# Substitutions in a nanobody against a Rhizobium MarR regulator

The target was a MarR family winged helix-turn-helix transcriptional regulator from Rhizobium.

Target sequence: MIEPESIGFLIAETARLQRSEFEKRIAGAGFELTPGEARALLVIGNRSGCRQNEIAEKMGVEPMTMSGYIDKLESLELVARLPDPTDRRARNVVMTPKAEPMLAEIRQLAKMLLSDMVSEMAEGEREALHSALKIVKAALVSMSASRDAE

Starting nanobody, numbered sequentially rather than by an antibody scheme: QVQLVESGGGLVQAGGSLRLSCAASGNIADVGIYGWYRQTPGSQRELVATIARGGFTGAGNTNYVDSVKGRFTISGDNAKNTVYLQMSSLKPEDTAVYYCNLLEYDFGRKETYDYWGQGTQVTVSS

Predicted complex (target, then binder):
Amino acid sequence: MIEPESIGFLIAETARLQRSEFEKRIAGAGFELTPGEARALLVIGNRSGCRQNEIAEKMGVEPMTMSGYIDKLESLELVARLPDPTDRRARNVVMTPKAEPMLAEIRQLAKMLLSDMVSEMAEGEREALHSALKIVKAALVSMSASRDAE
Amino acid sequence: QVQLVESGGGLVQAGGSLRLSCAASGNIADVGIYGWYRQTPGSQRELVATIARGGFTGAGNTNYVDSVKGRFTISGDNAKNTVYLQMSSLKPEDTAVYYCNLLEYDFGRKETYDYWGQGTQVTVSS
Repeated sequence: MIEPESIGFLIAETARLQRSEFEKRIAGAGFELTPGEARALLVIGNRSGCRQNEIAEKMGVEPMTMSGYIDKLESLELVARLPDPTDRRARNVVMTPKAEPMLAEIRQLAKMLLSDMVSEMAEGEREALHSALKIVKAALVSMSASRDAE
Repeated sequence: QVQLVESGGGLVQAGGSLRLSCAASGNIADVGIYGWYRQTPGSQRELVATIARGGFTGAGNTNYVDSVKGRFTISGDNAKNTVYLQMSSLKPEDTAVYYCNLLEYDFGRKETYDYWGQGTQVTVSS
């Protein structure tokens, strides 16, 4: 093999570089949010009403870090915490209408980053990459689910 | 100050369908969670389904009690401040008074408020 880099390395490195570029674009846009807080808003906006600990797991962050992100978003009235109807000890994080314009701007930055990342790829290459990454993701999810079930 | 009004109850044969509506009116906060509960005589109200309400377009997070999963669907229309419960494959055991609930957060007062409707009767005959 002449290629020095494995698929595993490329996945990790491109994810790191993508996040770094996203953070730079968020910082440059002048939002009243850190990159971590903006990413939290994206995750919350994708499924309003999820439990706080579930959001933390999806983001791969510690509960205290997640609590800090939500504190900031709540102070700006972008989200609210409400008791979970099925478990009073849990909190659901619900996005407010005030968050919609900011979330739309953040989503646009993410969309433009994706467009820039794949601008030199042919349509068939983009489709193949998307399909391959879905397969890899499904396998990783399955491995995690099997371990938790043991 | 919020008022919830349920409608759409009635008598239906087992295996049939009904759609309940809950219209919210008054000074509704921007964020909350709607719930449907049901109660038979001599029992406590039990949760049936919930849906989050906020500034998100599309459906919020939903939850269902196991006995109705796959048969009932909760949905909302934020423009009409209305939540629905589509009930399918109804069983005599689903016979109850169905109540709408809204749990909302008021940023100005930093308090959670809990509102209930008067209920609508659903009767499923065998």

All structures and binding effects described here were computed, and none was observed in an experiment.

## 1. G54R

The starting nanobody served as the first baseline. This candidate replaced its CDR2 residue G54, which only grazed target M95, with arginine.

The modelled interface deteriorated, and the substitution was dropped. R54 found no lasting partner on the target. In this setting, it may have cost the loop the flexibility of glycine while offering nothing in return.

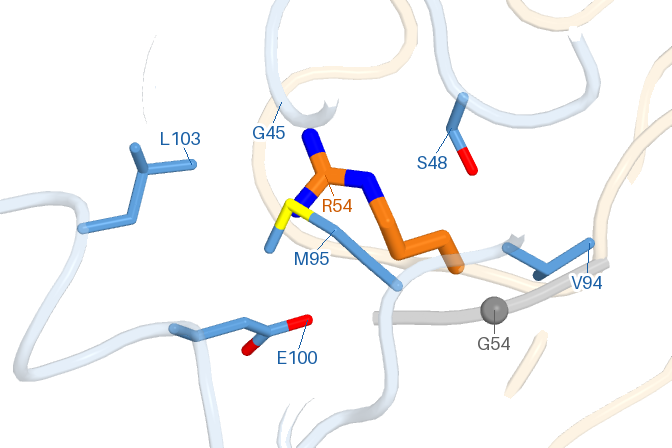
G54R near target G45, S48, V94, M95 and E100, with the old side chain in gray, the new one in orange and target residues in blue. Throughout, dashed lines are the polar contacts of just the one model drawn; some don't hold up in repeat predictions, and the text doesn't count them.

## 2. T112V

In CDR3, T112 lay at the edge of contact with target L82 and P83. Valine kept its branched shape but exchanged the hydroxyl for a methyl group.

The modelled interface held level, so the baseline stayed. V112 settled against both of those nonpolar residues, and binder D114 formed a salt bridge with target R88. These added contacts brought no net predicted benefit.

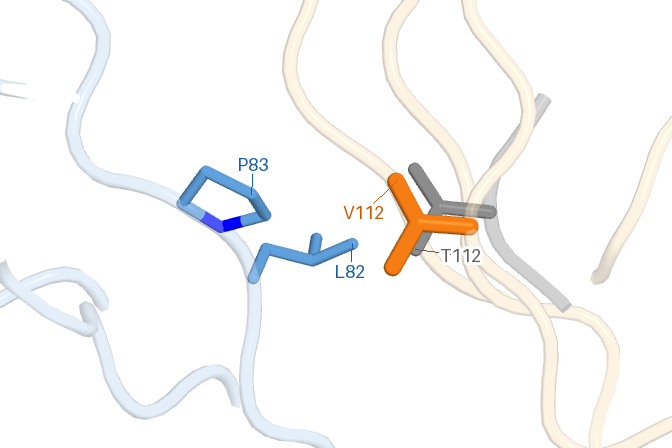
T112V beside target L82 and P83.

## 3. G55K and F107V

Lysine replaced G55 in CDR2, which brushed target E100. Valine replaced F107 in CDR3, whose ring rested against target E77, A80 and T96.

The modelled interface deteriorated sharply, and neither substitution was kept. The nanobody could no longer be placed reliably on the target. Valine may have been too short to cover the ring's patch, but its effect could not be separated from that of the lysine.

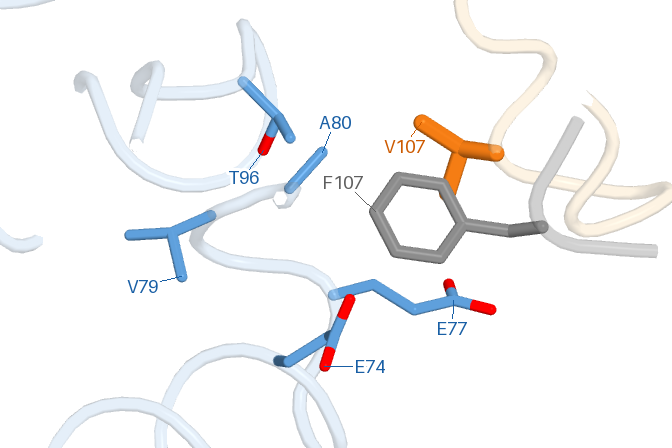
F107V with target E74, E77, V79, A80 and T96.

## 4. R53K

Binder R53, in CDR2, made only marginal contact with target V94. Lysine preserved its positive charge.

This left the modelled interface essentially unchanged, and the baseline stood. K53 had no consistent contact with the target, suggesting that arginine's particular shape contributed little in this pose.

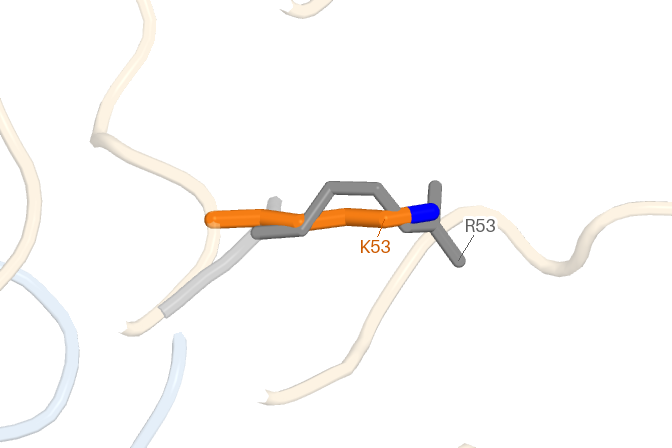
R53K, with no target residue near enough to be drawn.

## 5. L103I and Y105F

Both substitutions were conservative and lay in CDR3. Binder L103 had leaned on target L82 and P83, and binder Y105 on target A80 and L82.

The modelled interface neither improved nor deteriorated, and the pair was set aside. I103 only skimmed target L82, P83 and R88, while F105 retained A80 but lost L82. Elsewhere, binder N61 met target C50, binder T112 met target P83, and binder D114 formed a salt bridge with target R88. Those gains may have offset the looser packing, and the tyrosine hydroxyl appeared dispensable in this combination.

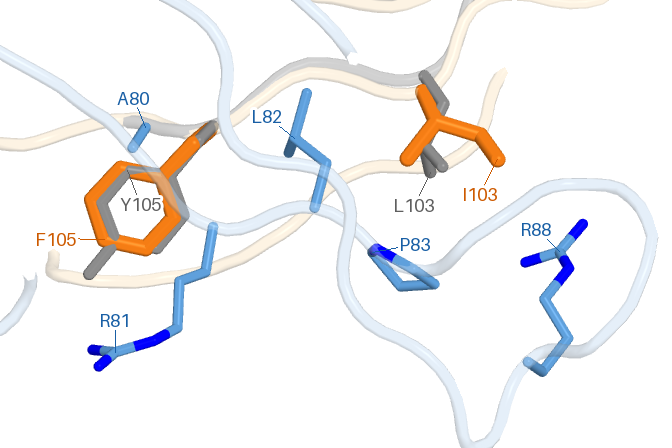
L103I and Y105F beside target A80, R81, L82, P83 and R88.

## 6. G55Y

This candidate put tyrosine in place of CDR2 G55, the glycine that lightly touched target E100.

No real change in the modelled interface followed, and the baseline was retained. Y55 did not engage the target steadily. Binder N61 gained contact with target C50, while binder F56 left target M95. Since position 55 could accept a large side chain, F107V became the likelier culprit in candidate 3, although lysine's charge remained a possible cause.

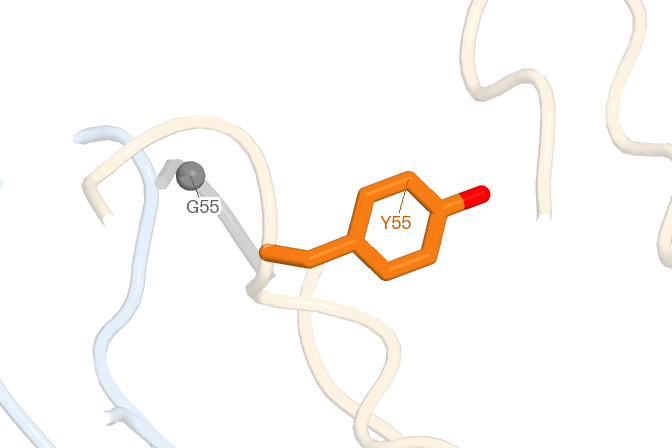
G55Y, with the old binder laid onto the new pose and no target residue close enough to show.

## 7. D30L and V31L

Two neighbouring CDR1 residues became leucine. D30 had sat against target P97, and V31 against target A80, V94 and T96.

A severe deterioration of the modelled interface ruled this candidate out. No dependable binding arrangement emerged. Leucine suits nonpolar surfaces in general, but it reaches farther than valine and is bulkier than aspartate. Crowding at either position was therefore plausible, and the pair did not reveal which mattered.

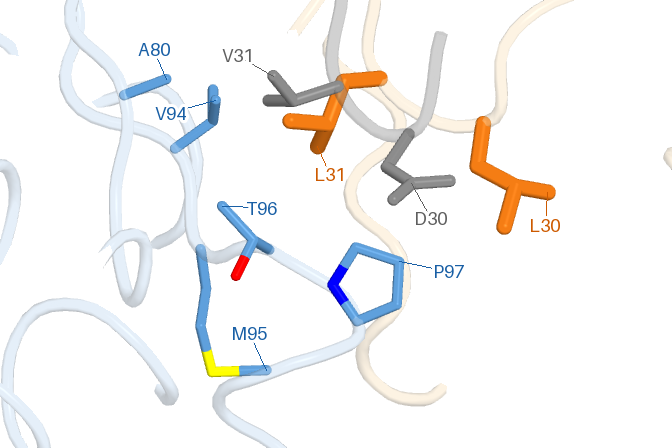
D30L and V31L near target A80, V94, M95, T96 and P97.

## 8. G55E and F107Y

Glutamate replaced CDR2 G55, at the fringe of target E100. Tyrosine added a hydroxyl to the CDR3 F107 ring, which lay on target E77, A80 and T96.

The modelled interface deteriorated greatly, and both substitutions were discarded. The position of the nanobody became uncertain. E55 might have repelled target E100, or the new hydroxyl might have lacked room or a hydrogen-bond partner. Neither explanation was isolated.

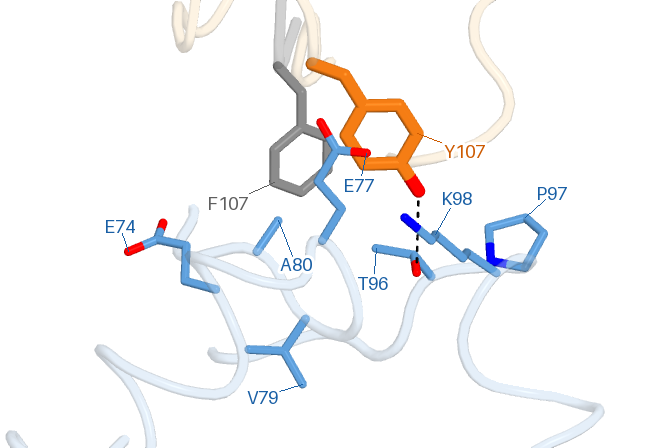
F107Y among target E74, E77, V79, A80, T96, P97 and K98.

## 9. D30G

Here glycine removed the side chain of CDR1 D30, which had been in contact with target P97.

The modelled interface improved, and this candidate became the baseline. G30 itself only grazed target M95 and P97, and the new hydrogen bonds appeared in CDR2. Binder R53 made one to target S48 involving the backbone, binder A59 paired backbone to backbone with the same serine, and binder T57 bonded to target R107. Meanwhile, binder V31 lost target A80 and binder F56 lost target M95.

Removing the side chain, or loosening CDR1, probably let the nanobody settle differently, with CDR2 against the target strand around S48.

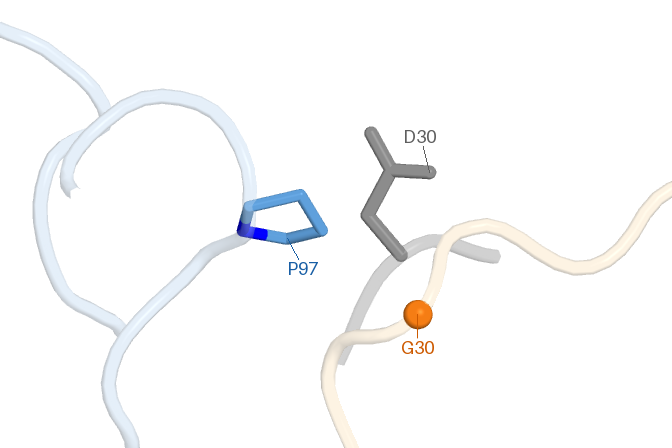
D30G next to target P97.

## 10. Y105V

On the baseline that now carried G30, valine replaced CDR3 Y105, whose ring covered target A80 and L82.

The modelled interface deteriorated markedly, so tyrosine stayed. V105 still reached both residues, binder L103 gained contact with target L82, and binder N61 hydrogen-bonded to target R47. However, binder I33 lost target V94, and the bond between binder R53 and target S48 disappeared.

Phenylalanine had been tolerated here in candidate 5. A broad aromatic ring may thus have supported the overall seating of the nanobody in a way that a small branched side chain could not.

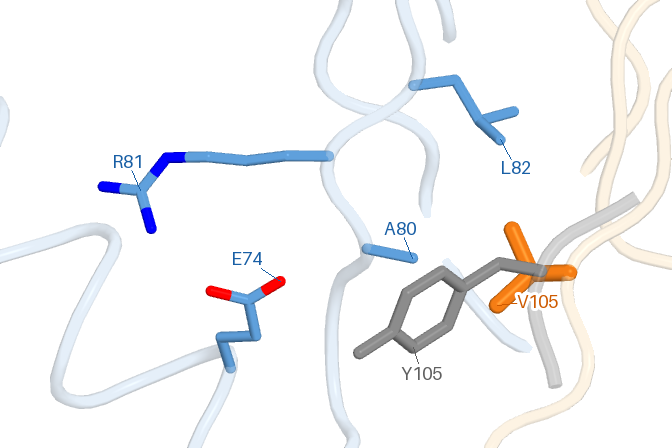
Y105V with target E74, A80, R81 and L82.

## 11. G32Q and F107M

Glutamine replaced CDR1 G32, which was just within reach of target L82 and V94. Methionine replaced CDR3 F107 on the patch formed by target E77, A80 and T96.

Together they made the modelled interface deteriorate drastically, and neither was carried forward. No trustworthy complex was obtained. Glutamine may have crowded a nonpolar surface, or flexible methionine may have been a poor stand-in for a rigid ring.

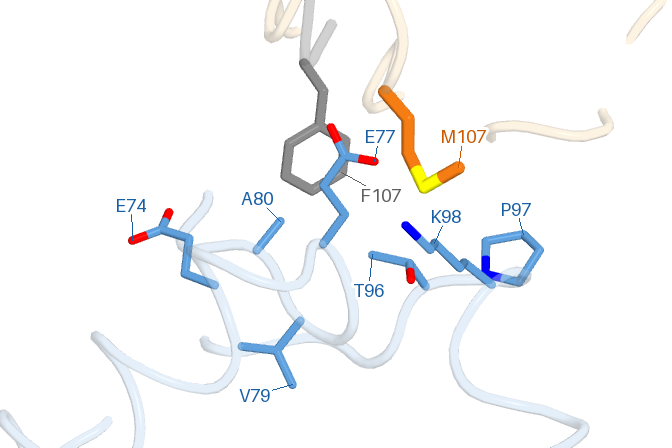
F107M near target E74, E77, V79, A80, T96, P97 and K98.

## 12. F107D

This candidate changed only CDR3 F107, exchanging its contact with target E77, A80 and T96 for the short, acidic side chain of aspartate.

Again the modelled interface deteriorated steeply, leaving the baseline in place. The nanobody had no well-defined placement. Aspartate removed the nonpolar ring and would have brought negative charge near target E74 and E77.

This was the direct evidence that position 107 mattered. A need for phenylalanine's flat, nonpolar shape also fitted the valine, tyrosine and methionine results, though each of those came with a second substitution.

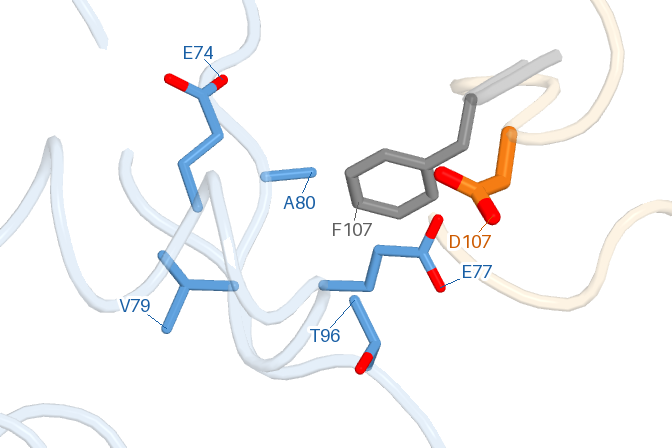
F107D with target E74, E77, V79, A80 and T96.

## 13. T50F and G54R

Both substitutions fell in CDR2. T50 had rested on target P85, while G54, in the current baseline, lightly touched target S48 and E100.

On balance the modelled interface was unchanged, and the pair was not adopted. F50 spread over target P85 and T86, as did binder framework residue L47. R54 lay against target S48 and M95, hydrogen-bonded to the backbone of target G45 and formed a salt bridge with target E100. Binder N61 also bonded to target R47.

Against these gains, R54 came close to the like charge of target R107, and the hydrogen bonds from binder R53 to target S48 and from binder T57 to target R107 were lost. Gains and losses probably cancelled. Arginine found partners that it had lacked in candidate 1, but either G30 or F50 could have enabled this.

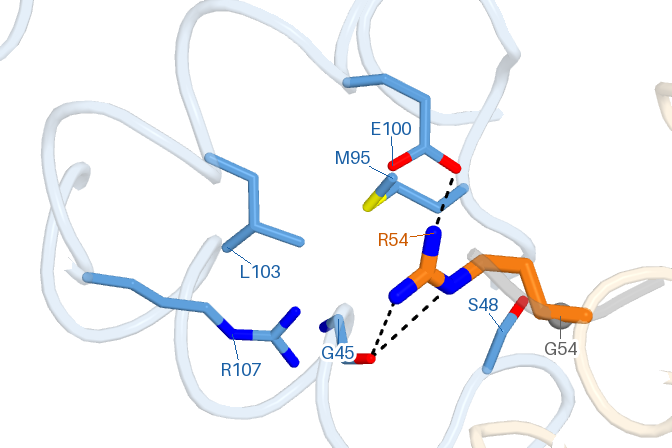
G54R among target G45, S48, M95, E100 and R107.

## 14. I33V

In the baseline, CDR1 I33 nestled against target L82, P85, N92 and V94. Valine shortened it by one carbon.

The modelled interface deteriorated, and isoleucine was retained. V33 kept only faint contact with target L82 and V94, and binder N61 came away from target R47. Isoleucine's extra reach was apparently needed to fill this largely nonpolar site.

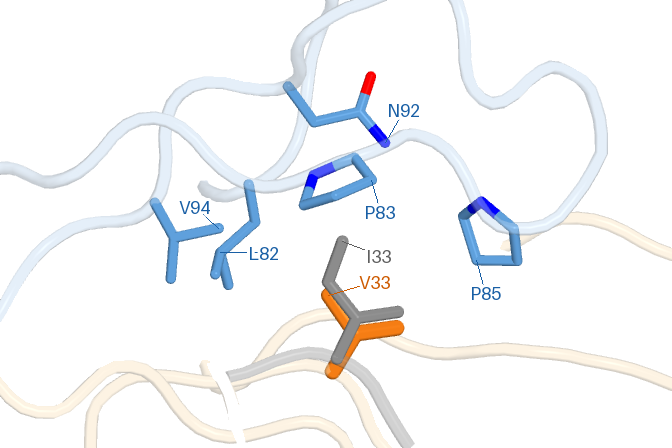
I33V beside target L82, P83, P85, N92 and V94.

## 15. R53I and G54S

Two adjacent CDR2 residues changed. R53 had made a backbone hydrogen bond with target S48 and a salt bridge with target E100, while G54 only brushed the same residues.

With this pair the modelled interface improved, and both substitutions entered the baseline. I53 gave up the salt bridge but preserved the bond to target S48, and S54 merely grazed that serine. Binder F56 gained a backbone hydrogen bond with target E100. Binder L103 came onto target L82 as binder T112 left it.

The salt bridge was evidently dispensable. The new residues may have favored a loop shape that suited backbone bonding, but neither could be credited alone.

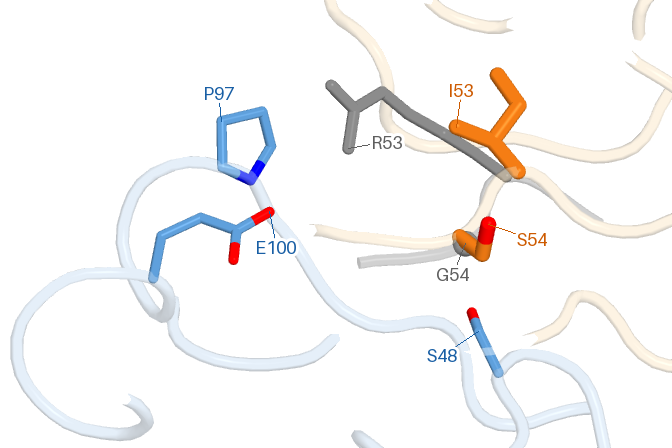
R53I and G54S near target S48, P97 and E100.

## The resulting design

Candidate 15, carrying D30G, R53I and G54S, was the best overall. Its modelled interface was confidently predicted and greatly improved over the start.

Final sequence: QVQLVESGGGLVQAGGSLRLSCAASGNIAGVGIYGWYRQTPGSQRELVATIAISGFTGAGNTNYVDSVKGRFTISGDNAKNTVYLQMSSLKPEDTAVYYCNLLEYDFGRKETYDYWGQGTQVTVSS

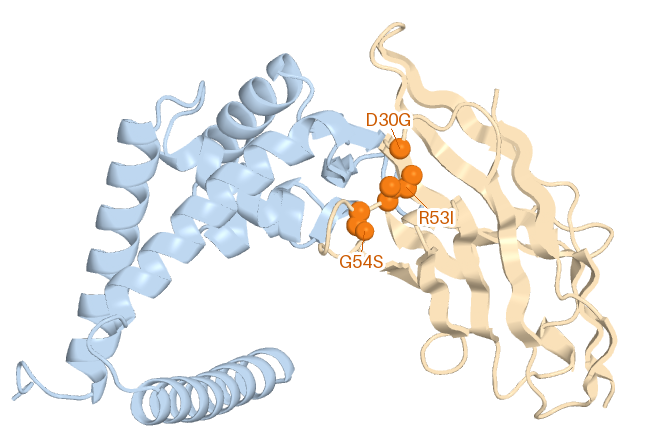
The whole final complex, with the target in pale blue, the binder in pale orange and side chains that differ from the start as orange spheres.

## What the predictions favored against this target

The predictions favored well-fitted, largely nonpolar side chains over the target's strands and adjoining loops. The clearest preferences were for binder F107 on target E77, A80 and T96, an aromatic ring at binder position 105 on target A80 and L82, and binder I33 on target L82, P85, N92 and V94. Supporting contacts came from binder V31 on target T96, binder L103 on target L82, and binder L47 and T50 on target P85.

Alongside this packing, they favored backbone hydrogen bonds. Binder I53, A59 and N61 engaged the target stretch from N46 to C50, especially S48, while binder F56 bonded to target E100. Glycine at binder position 30, and isoleucine with serine at 53 and 54, suited this arrangement.

The predictions argued against shrinking binder positions 33 or 105, replacing F107, especially with an acid, and placing leucine at both 30 and 31. Arginine at binder position 54 offered no net gain, and extra contacts or salt bridges alone did not ensure better predicted binding.